# Replacements in a nanobody against an XRE family regulator

The target was an XRE family transcriptional regulator from Eubacteriales, possibly a single domain of it.

Target sequence: MTEEEKRFHEKVAGRLFEMRDAAGMTQEKLAEKAGVQSNSIHRYEVADRKIGLYTAVKVADALNTTVERLIPEEYIHKTEKTDIEREAEDVFHQLSPEEQKMLLRQMKGLLAVPA

Starting nanobody, numbered sequentially along the chain: QVQLQESGGGLVQAGGSLRLSCAASGSPGIMLAAGWYRQAPGKLRELVAAIGLRGDTNYADSVKGRFTISRDNAKNTVYLQMNSLKAEDTAVYYCNAQFKRGGDYYSYWGQGTQVTVSS

The predicted pose of the binder on its target:
């Protein structure tokens, strides 16, 4: 195993540990929910065993998250957003649900309706 | 840099006890998960006991009730108390631990310590 591959699995292991810990879930409970053997979660969390793609999907499901959250950020393709798009998202998330609805209606009103 | 050092192995009579220690040096950060593994000649390395950050533990069926894993976070040390030892427990014991430091994750293995149980 290359040094880069070793580092990759160490980072996945740590991310798995932290997501499970944040969910308040024991290794045994996660294993049960994901349908894996009882000691497998520990082996993944210390990078003793490589987690395969199918198992990663099942574990992410059990944690109510995505496989992408297990992957270190340097391996994720990111869609470039403009500065105004980033600012718009930040402002939107700070609004109340009622304000979000009103803003969305205004934005839709600016769109041309095709004939 | 960061190193794990096992100690406490040796020769012991069947039915006896040993306590293994695994100390981390070199500013490792926060220990997340740790475990003890063993490997006998001609056999695959097997997980013996594991401990998480919340103190949750996991044991191989062959050692349940006889072995106890614990950790001392202030000393960055993991212990394995081995009671009622059997000849089948003869192996090289390795510790493994994962640490978080500087926003990243690192996993380390010790060099191993020999445990020999005589009949």
């Amino acid at each position: 195993m290359t040094e880069e591959e070793k580092r990759f699995h160490e980072k996945v292991a740590g991310r798995l540990f932290e997501m499970r810990d944040a969910a308040g879930m024991t290794q045994e409970k996660l294993a049960e929910k994901a349908g894996v053997q009882s000691n497998s979660i520990h082996r993944y969390e210390v990078a003793d065993r490589k987690i395969g793609l199918y198992t990663a999907v099942k574990v992410a499901d059990a944690l109510n998250t995505t496989v992408e959250r297990l992957i270190p950020e340097e391996y994720i393709h990111k869609t470039e957003k403009t500065d105004i798009e980033r600012e718009a998202e930040d402002v939107f998330h700070q609004l109340s649900p009622e304000e979000q609805k009103m803003l969305l209606r205004q934005m839709k009103g600016l769109l041309a309706v095709p004939a | 840099q960061v190193q794990l050092q096992e100690s406490g192995g040796g020769l012991v009579q069947a039915g006896g006890s040993l306590r293994l220690s695994c100390a981390a040096s070199g500013s490792p950060g926060i220990m997340l998960a740790a475990g003890w593994y063993r490997q006998a000649p001609g056999k695959l390395r097997e997980l013996v006991a594991a401990i998480g950050l919340r103190g949750d533990t996991n044991y191989a069926d062959s050692v349940k009730g006889r072995f106890t894993i614990s950790r001392d976070n202030a000393k960055n040390t993991v212990y394995l108390q081995m009671n009622s030892l059997k000849a089948e427990d003869t192996a090289v014991y390795y510790c493994n631990a994962q640490f978080k430091r500087g926003g990243d994750y690192y996993s380390y293995w010790g060099q191993g310590t020999q445990v020999t149980v005589s009949s």

All structures and outcomes here were computed, not measured, with each effect resting on a prediction of the interface.

## Round 1: G35K

Taken on its own, G35K appeared to disfavor predicted binding strongly, and the starting design remained the running best. G35, in CDR1, had only grazed the target's H42, and the lysine variant could not be placed reliably. Glycine has no side chain, so a long, charged one may have found no room.

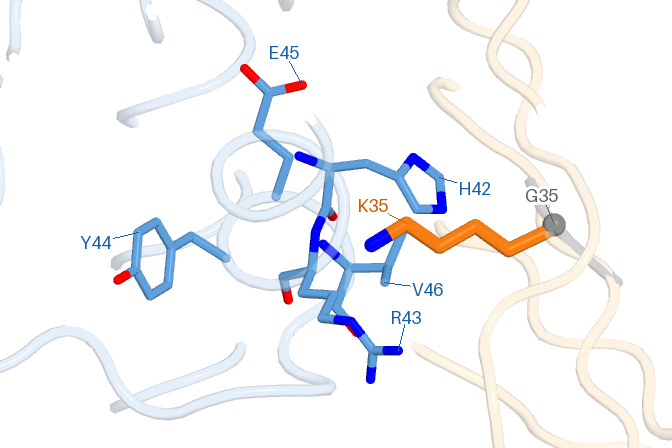
G35K laid onto the earlier design's pose near the target's H42, R43, Y44, E45 and V46, with the old side chain gray, the new one orange and target residues blue. Each close-up shows one of several predicted models, with close polar atoms joined by dashes; only those that persist from model to model count as bonds in the text.

## Round 2: K100Y

K100Y was flagged for a possible large loss of predicted affinity and was dropped. In CDR3, K100 had rested against the target's E18 and formed a salt bridge with it. With tyrosine the binding geometry became uncertain, plausibly because a neutral ring cannot supply that complementary charge.

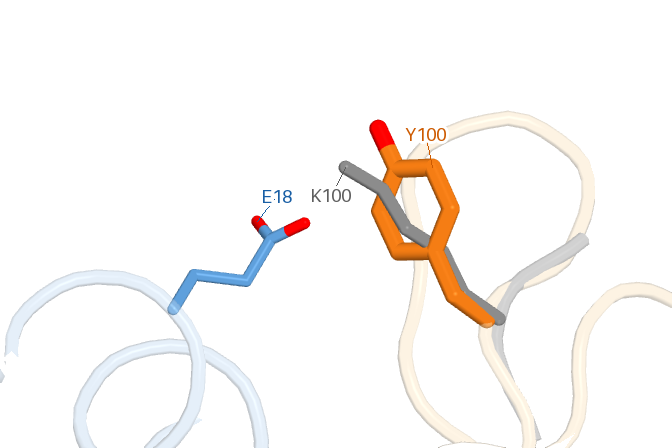
K100Y laid onto the earlier design's pose, with the target's E18.

## Round 3: D104N

Against the running best, D104N was predicted to bind far more weakly and was not kept. D104, in CDR3, had formed salt bridges with the target's R7 and K11 and also lay against K11. The variant had no dependable pose. Asparagine keeps roughly the shape of aspartate, which suggested that the negative charge mattered at this stage.

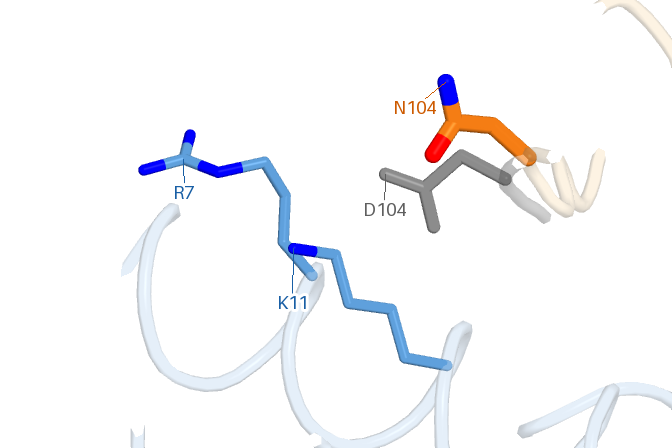
D104N with the target's R7 and K11.

## Round 4: S107Y

According to the structural model, S107Y greatly decreased binding, and it was discarded. S107, in CDR3, had nestled against the target's E10, hydrogen bonding to it through the nanobody backbone and also bonding to the backbone of the target's V46. No trustworthy complex emerged with tyrosine, whose ring was probably too bulky for this position between two helices.

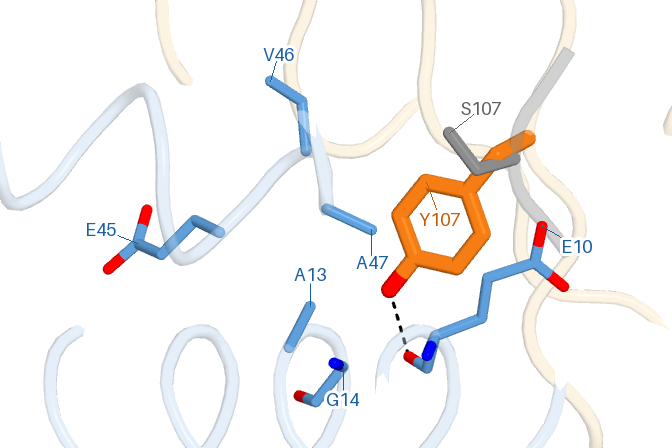
S107Y with the target's E10, A13, G14, E45, V46 and A47.

## Round 5: A50Q

By itself, A50Q appeared highly unfavorable to computed binding and was set aside. The methyl group of A50, in CDR2, had rested on the target's H42, whereas the glutamine variant found no well-defined placement. A longer, polar side chain may have been hard to accommodate at so close a contact.

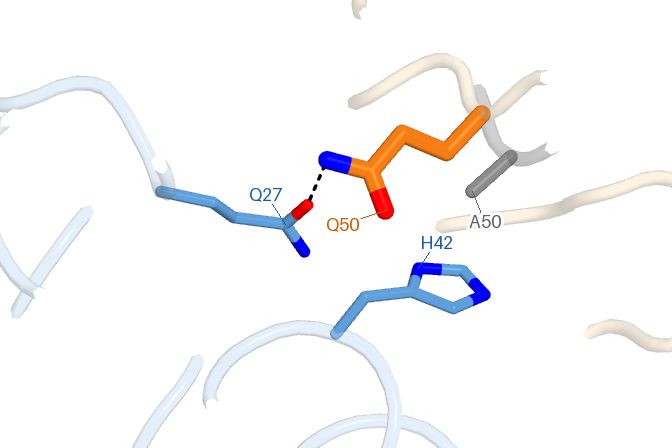
A50Q with the target's Q27 and H42.

## Round 6: Y106G

Y106G signaled a possible steep drop in predicted affinity, so the running best stood. Y106, in CDR3, had lain against the target's R7, and with glycine the pose was unresolved. Aromatic rings make good partners for arginine, and glycine removed that surface while perhaps also loosening the loop.

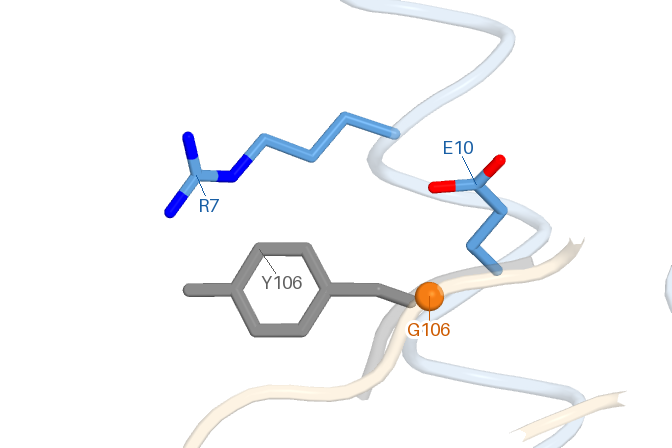
Y106G with the target's R7 and E10.

## Round 7: F99I

Compared with the running best, F99I was predicted to bind more strongly, and it was carried forward. Neither phenylalanine nor isoleucine at this CDR3 position touched the target consistently, and the neighboring Q98 lost its packing against the target's A13. The contacts did not explain the gain, although an indirect effect on loop shape was possible.

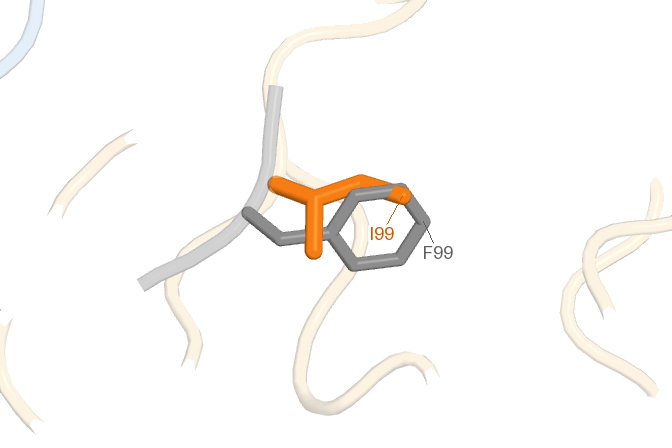
F99I, with no target residue close enough to be drawn.

## Round 8: Y105N

In the model, Y105N sharply decreased binding and was rejected. Y105, in CDR3, had covered the target's G14 and E18, with a hydrogen bond to E18 and another from its own backbone to the target's R7. The asparagine variant could not be positioned with confidence. A glycine leaves a flat patch on a helix, which a broad ring probably covers better than a short amide.

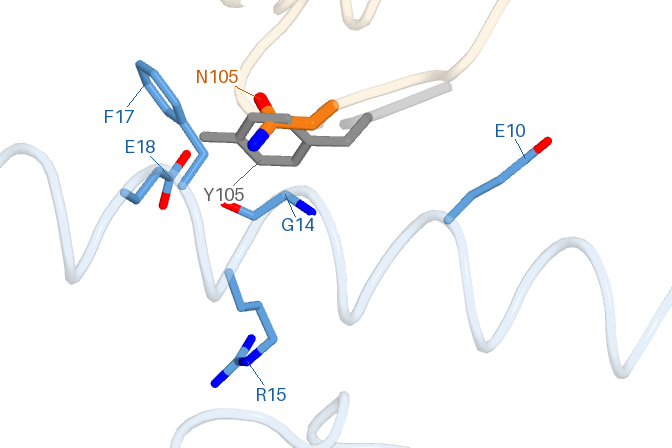
Y105N with the target's E10, G14, R15, F17 and E18.

## Round 9: A33V

Considered alone, A33V appeared to favor predicted binding, and it joined F99I in the running best. A33, in CDR1, had by then made only glancing contact with the target's Q27, H42, E45 and V46. Valine packed against the target's F17, H42 and E45, suggesting that its compact, branched side chain filled a space that alanine had left open.

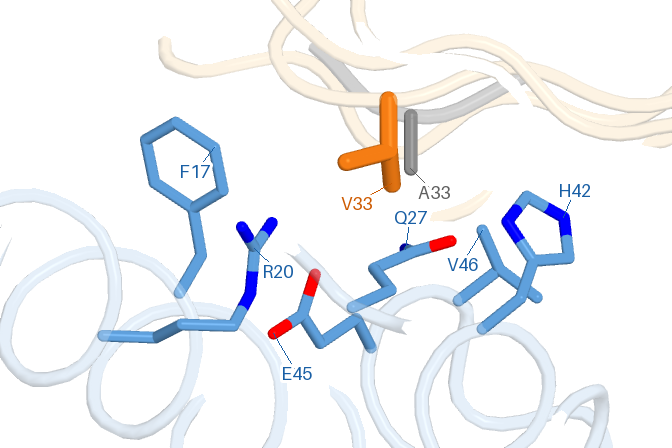
A33V with the target's F17, R20, Q27, H42, E45 and V46.

## Round 10: L32M

L32M raised the prospect of lower computed affinity and was not adopted. Both leucine and methionine at this CDR1 position leaned on the target's F17. Elsewhere, the nanobody's R54 gained packing with the target's D21, while Q98 traded its hydrogen bond to the target backbone at E10 for bonds at A13 and E45. These shifts did not clearly explain the loss, though leucine may have fitted the ring better.

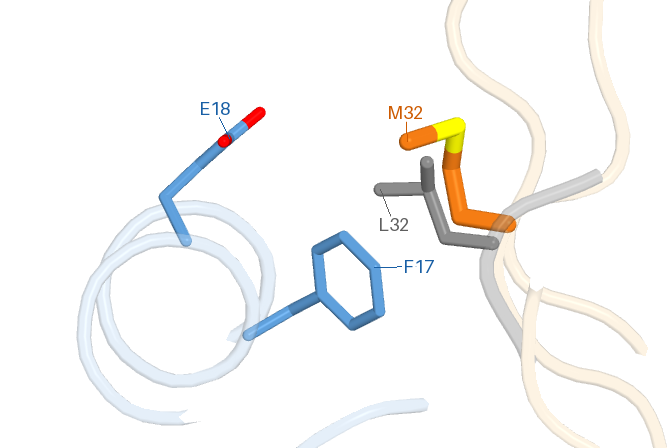
L32M with the target's F17 and E18.

## Round 11: L32F

Relative to the running best, L32F was weaker in the prediction, and leucine stayed. Phenylalanine also met the target's F17, as the nanobody's Y105 now did. Q98 made the same exchange of hydrogen bonds as with methionine and lost its packing on the target's V46. With both a flexible and an aromatic replacement faring worse, shape seemed to matter beyond hydrophobicity.

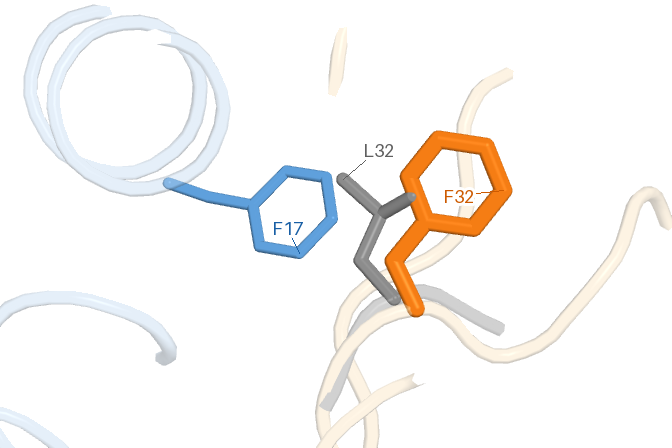
L32F with the target's F17.

## Round 12: D56S

The model indicated that D56S decreased binding, and it was left out. D56, in CDR2, had formed a salt bridge with the target's R20 and rested against T26 in a target loop. Serine kept the T26 contact but lost the bridge, making the missing charge the likeliest cause.

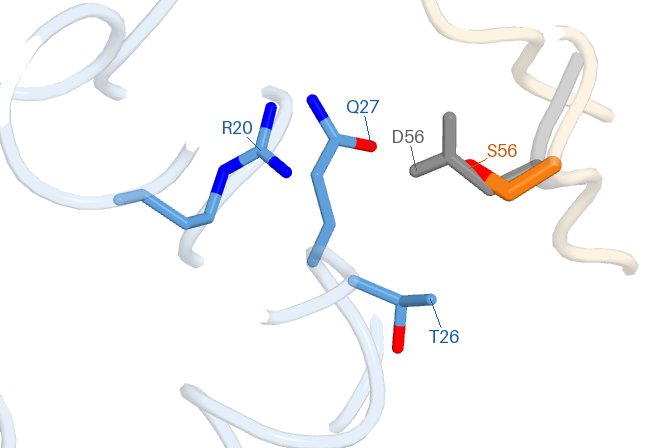
D56S with the target's R20, T26 and Q27.

## Round 13: V33L

In isolation, V33L appeared to disfavor predicted binding heavily, so valine was retained. Leucine still touched the target's F17 and E45 but exchanged H42 for V46. The nanobody's D56 came away from the target's T26, and Q98 moved its hydrogen bond from the target backbone at E10 to E45. Leucine's longer reach may have upset a fit that suited valine.

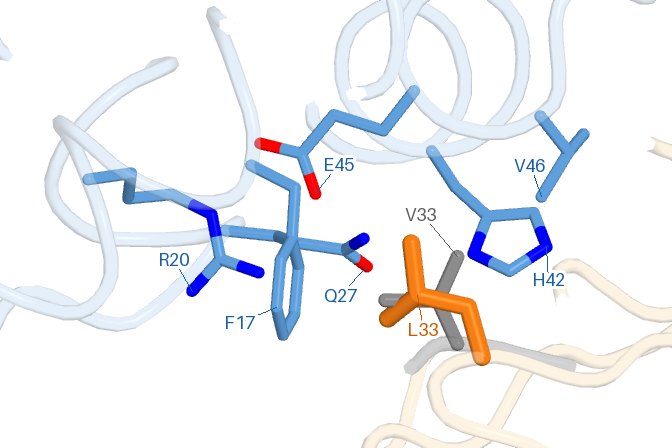
V33L with the target's F17, R20, Q27, H42, E45 and V46.

## Round 14: A50I

A50I pointed to a possible loss of predicted affinity and was passed over. Isoleucine kept alanine's contact with the target's H42 and reached Q27 as well, while the nanobody's N58 switched its hydrogen bond from the target's Q27 to E28. Together with the larger loss from glutamine, this suggested that position 50 preferred a small side chain.

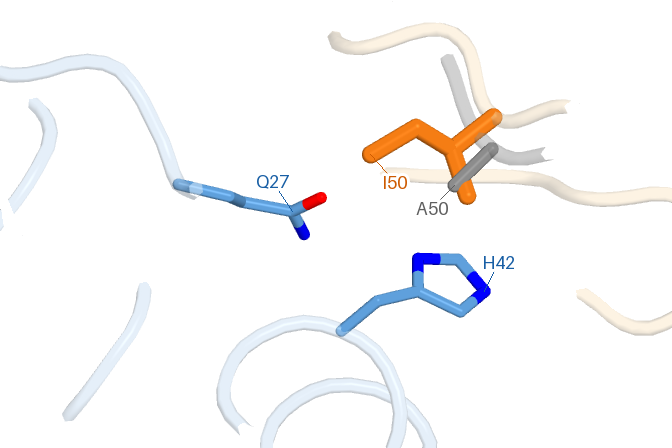
A50I with the target's Q27 and H42.

## Round 15: S107G

Beside the running best, S107G was expected to bind more weakly, and serine remained. Glycine preserved the backbone hydrogen bond to the target's E10 but gave up the packing there and the bond to the backbone of the target's V46. Read alongside the tyrosine result, this implied a need for a small side chain that could still hydrogen bond.

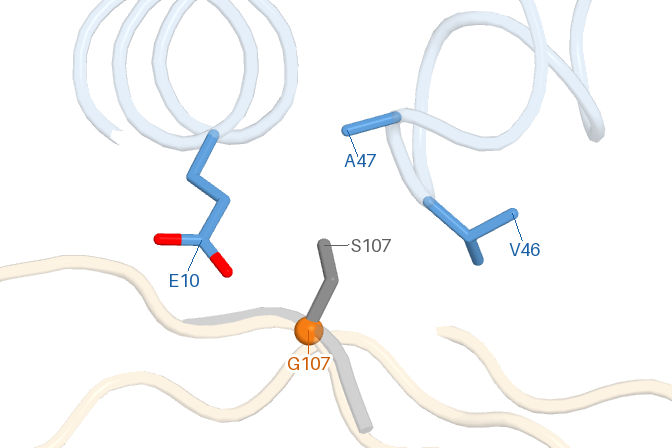
S107G with the target's E10, V46 and A47.

## Round 16: Q98A

According to the model, Q98A increased binding, and it was added to F99I and A33V. Q98, in CDR3, had hydrogen bonded to the target backbone at E10 and pressed against V46, whereas alanine only brushed the target's E45 and V46.

The nanobody's Y105 gained packing on the target's A13 and F17, and N58 exchanged its bond to the target's Q27 for one to the backbone of S38. The salt bridges from D56 to the target's R20 and from D104 to the target's R7 disappeared. Trimming the glutamine may have let the surfaces settle together in a way that outweighed those losses.

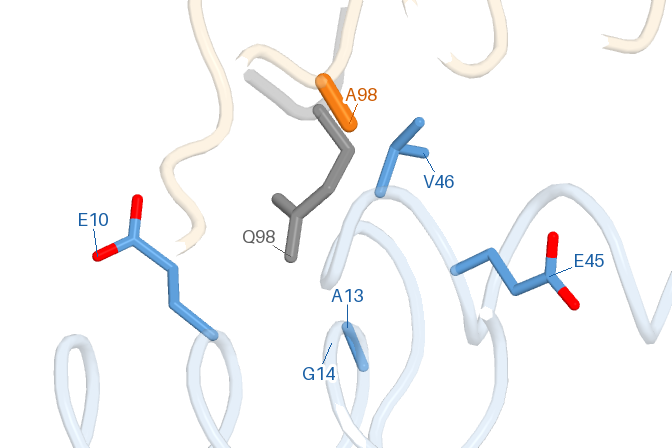
Q98A with the target's E10, A13, G14, E45 and V46.

## Round 17: A34E

On its own, A34E appeared to disfavor modelled binding and was not retained. A34, in CDR1, had scarcely met the target's H42. The variant formed a hydrogen bond to H42, but through the backbone of E34, so the new charge gained no target partner. The framework residue Y37 also lost its hydrogen bond to the target's D48, which may have contributed.

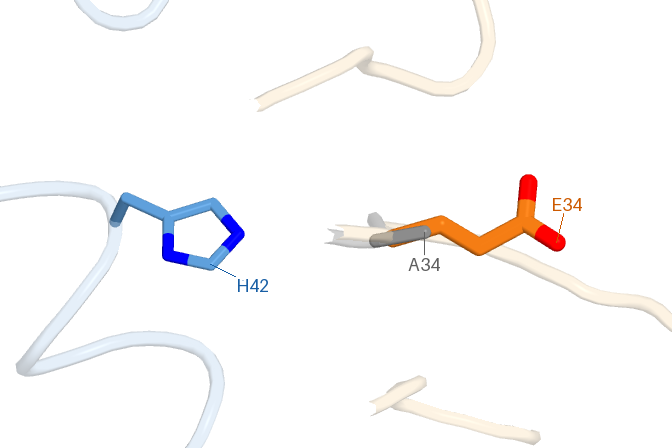
A34E with the target's H42.

## Round 18: V33W

V33W was flagged for a possible decline in predicted affinity, and the running best was unchanged. Tryptophan kept valine's contacts with the target's F17 and H42, added Q27 and V46, and hydrogen bonded to E45. The nanobody's R45 gained a backbone bond to the target's R43, and D104 recovered its bridge to the target's R7.

However, the nanobody's Y37 and N58 lost their hydrogen bonds to the target's D48 and S38, and D56 left the target's T26. Like leucine, tryptophan seemed to disturb the surrounding fit, although size alone could not explain why leucine fared worse.

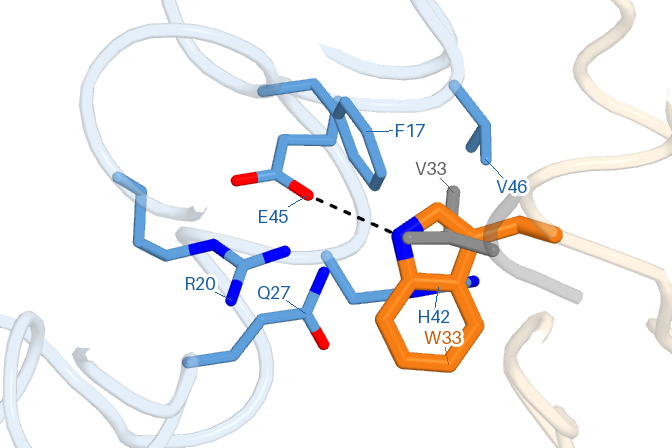
V33W with the target's F17, R20, Q27, H42, E45 and V46.

## The resulting design

The best design overall carried A33V+Q98A+F99I. It was predicted to bind far better than the starting nanobody, with a confidently modelled interface.

Final sequence: QVQLQESGGGLVQAGGSLRLSCAASGSPGIMLVAGWYRQAPGKLRELVAAIGLRGDTNYADSVKGRFTISRDNAKNTVYLQMNSLKAEDTAVYYCNAAIKRGGDYYSYWGQGTQVTVSS

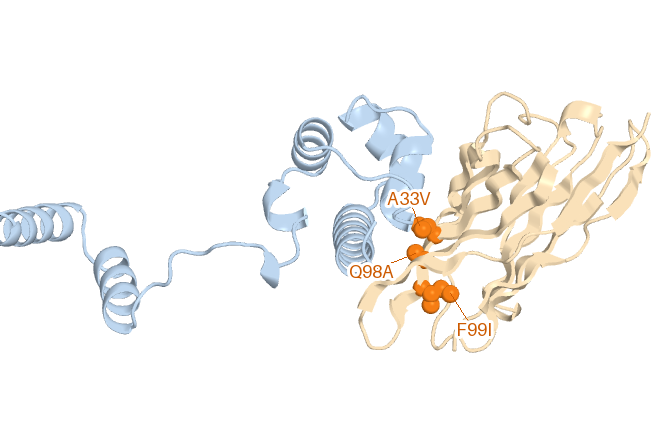
The whole final complex, with the target pale blue, the nanobody pale orange and the side chains that differ from the start as orange spheres.

## What the target wanted from a binder

The predictions favored close, mostly nonpolar packing around the target's F17 and H42. The nanobody's L32, V33 and L53 met F17, while V33, L47 and A50 met H42. Among the residues tried, leucine suited position 32, compact valine suited 33, and alanine suited 50.

In CDR3, they favored aromatic rings at 105, over the target's A13, G14 and F17, and at 106, against its R7. Position 100 called for a positive charge facing the target's E18, and 107 for a small hydrogen-bonding side chain between its E10 and V46. Alanine was preferred at 98 and isoleucine at 99, apparently for indirect reasons. Aspartate was favored at 56 and 104 when tested, although neither kept a steady salt bridge in the final model.

Other contacts were present but never tested by replacement: the nanobody's R54 with the target's D21, N58 with S38, N96 with V46, and the framework's Y37 and W109 with D48.

The predictions argued against long, charged side chains at 34 and 35, extra bulk at 50 and 107, side chains larger than valine at 33, and loss of the rings at 105 and 106. Added contacts tended not to help when neighboring ones were displaced.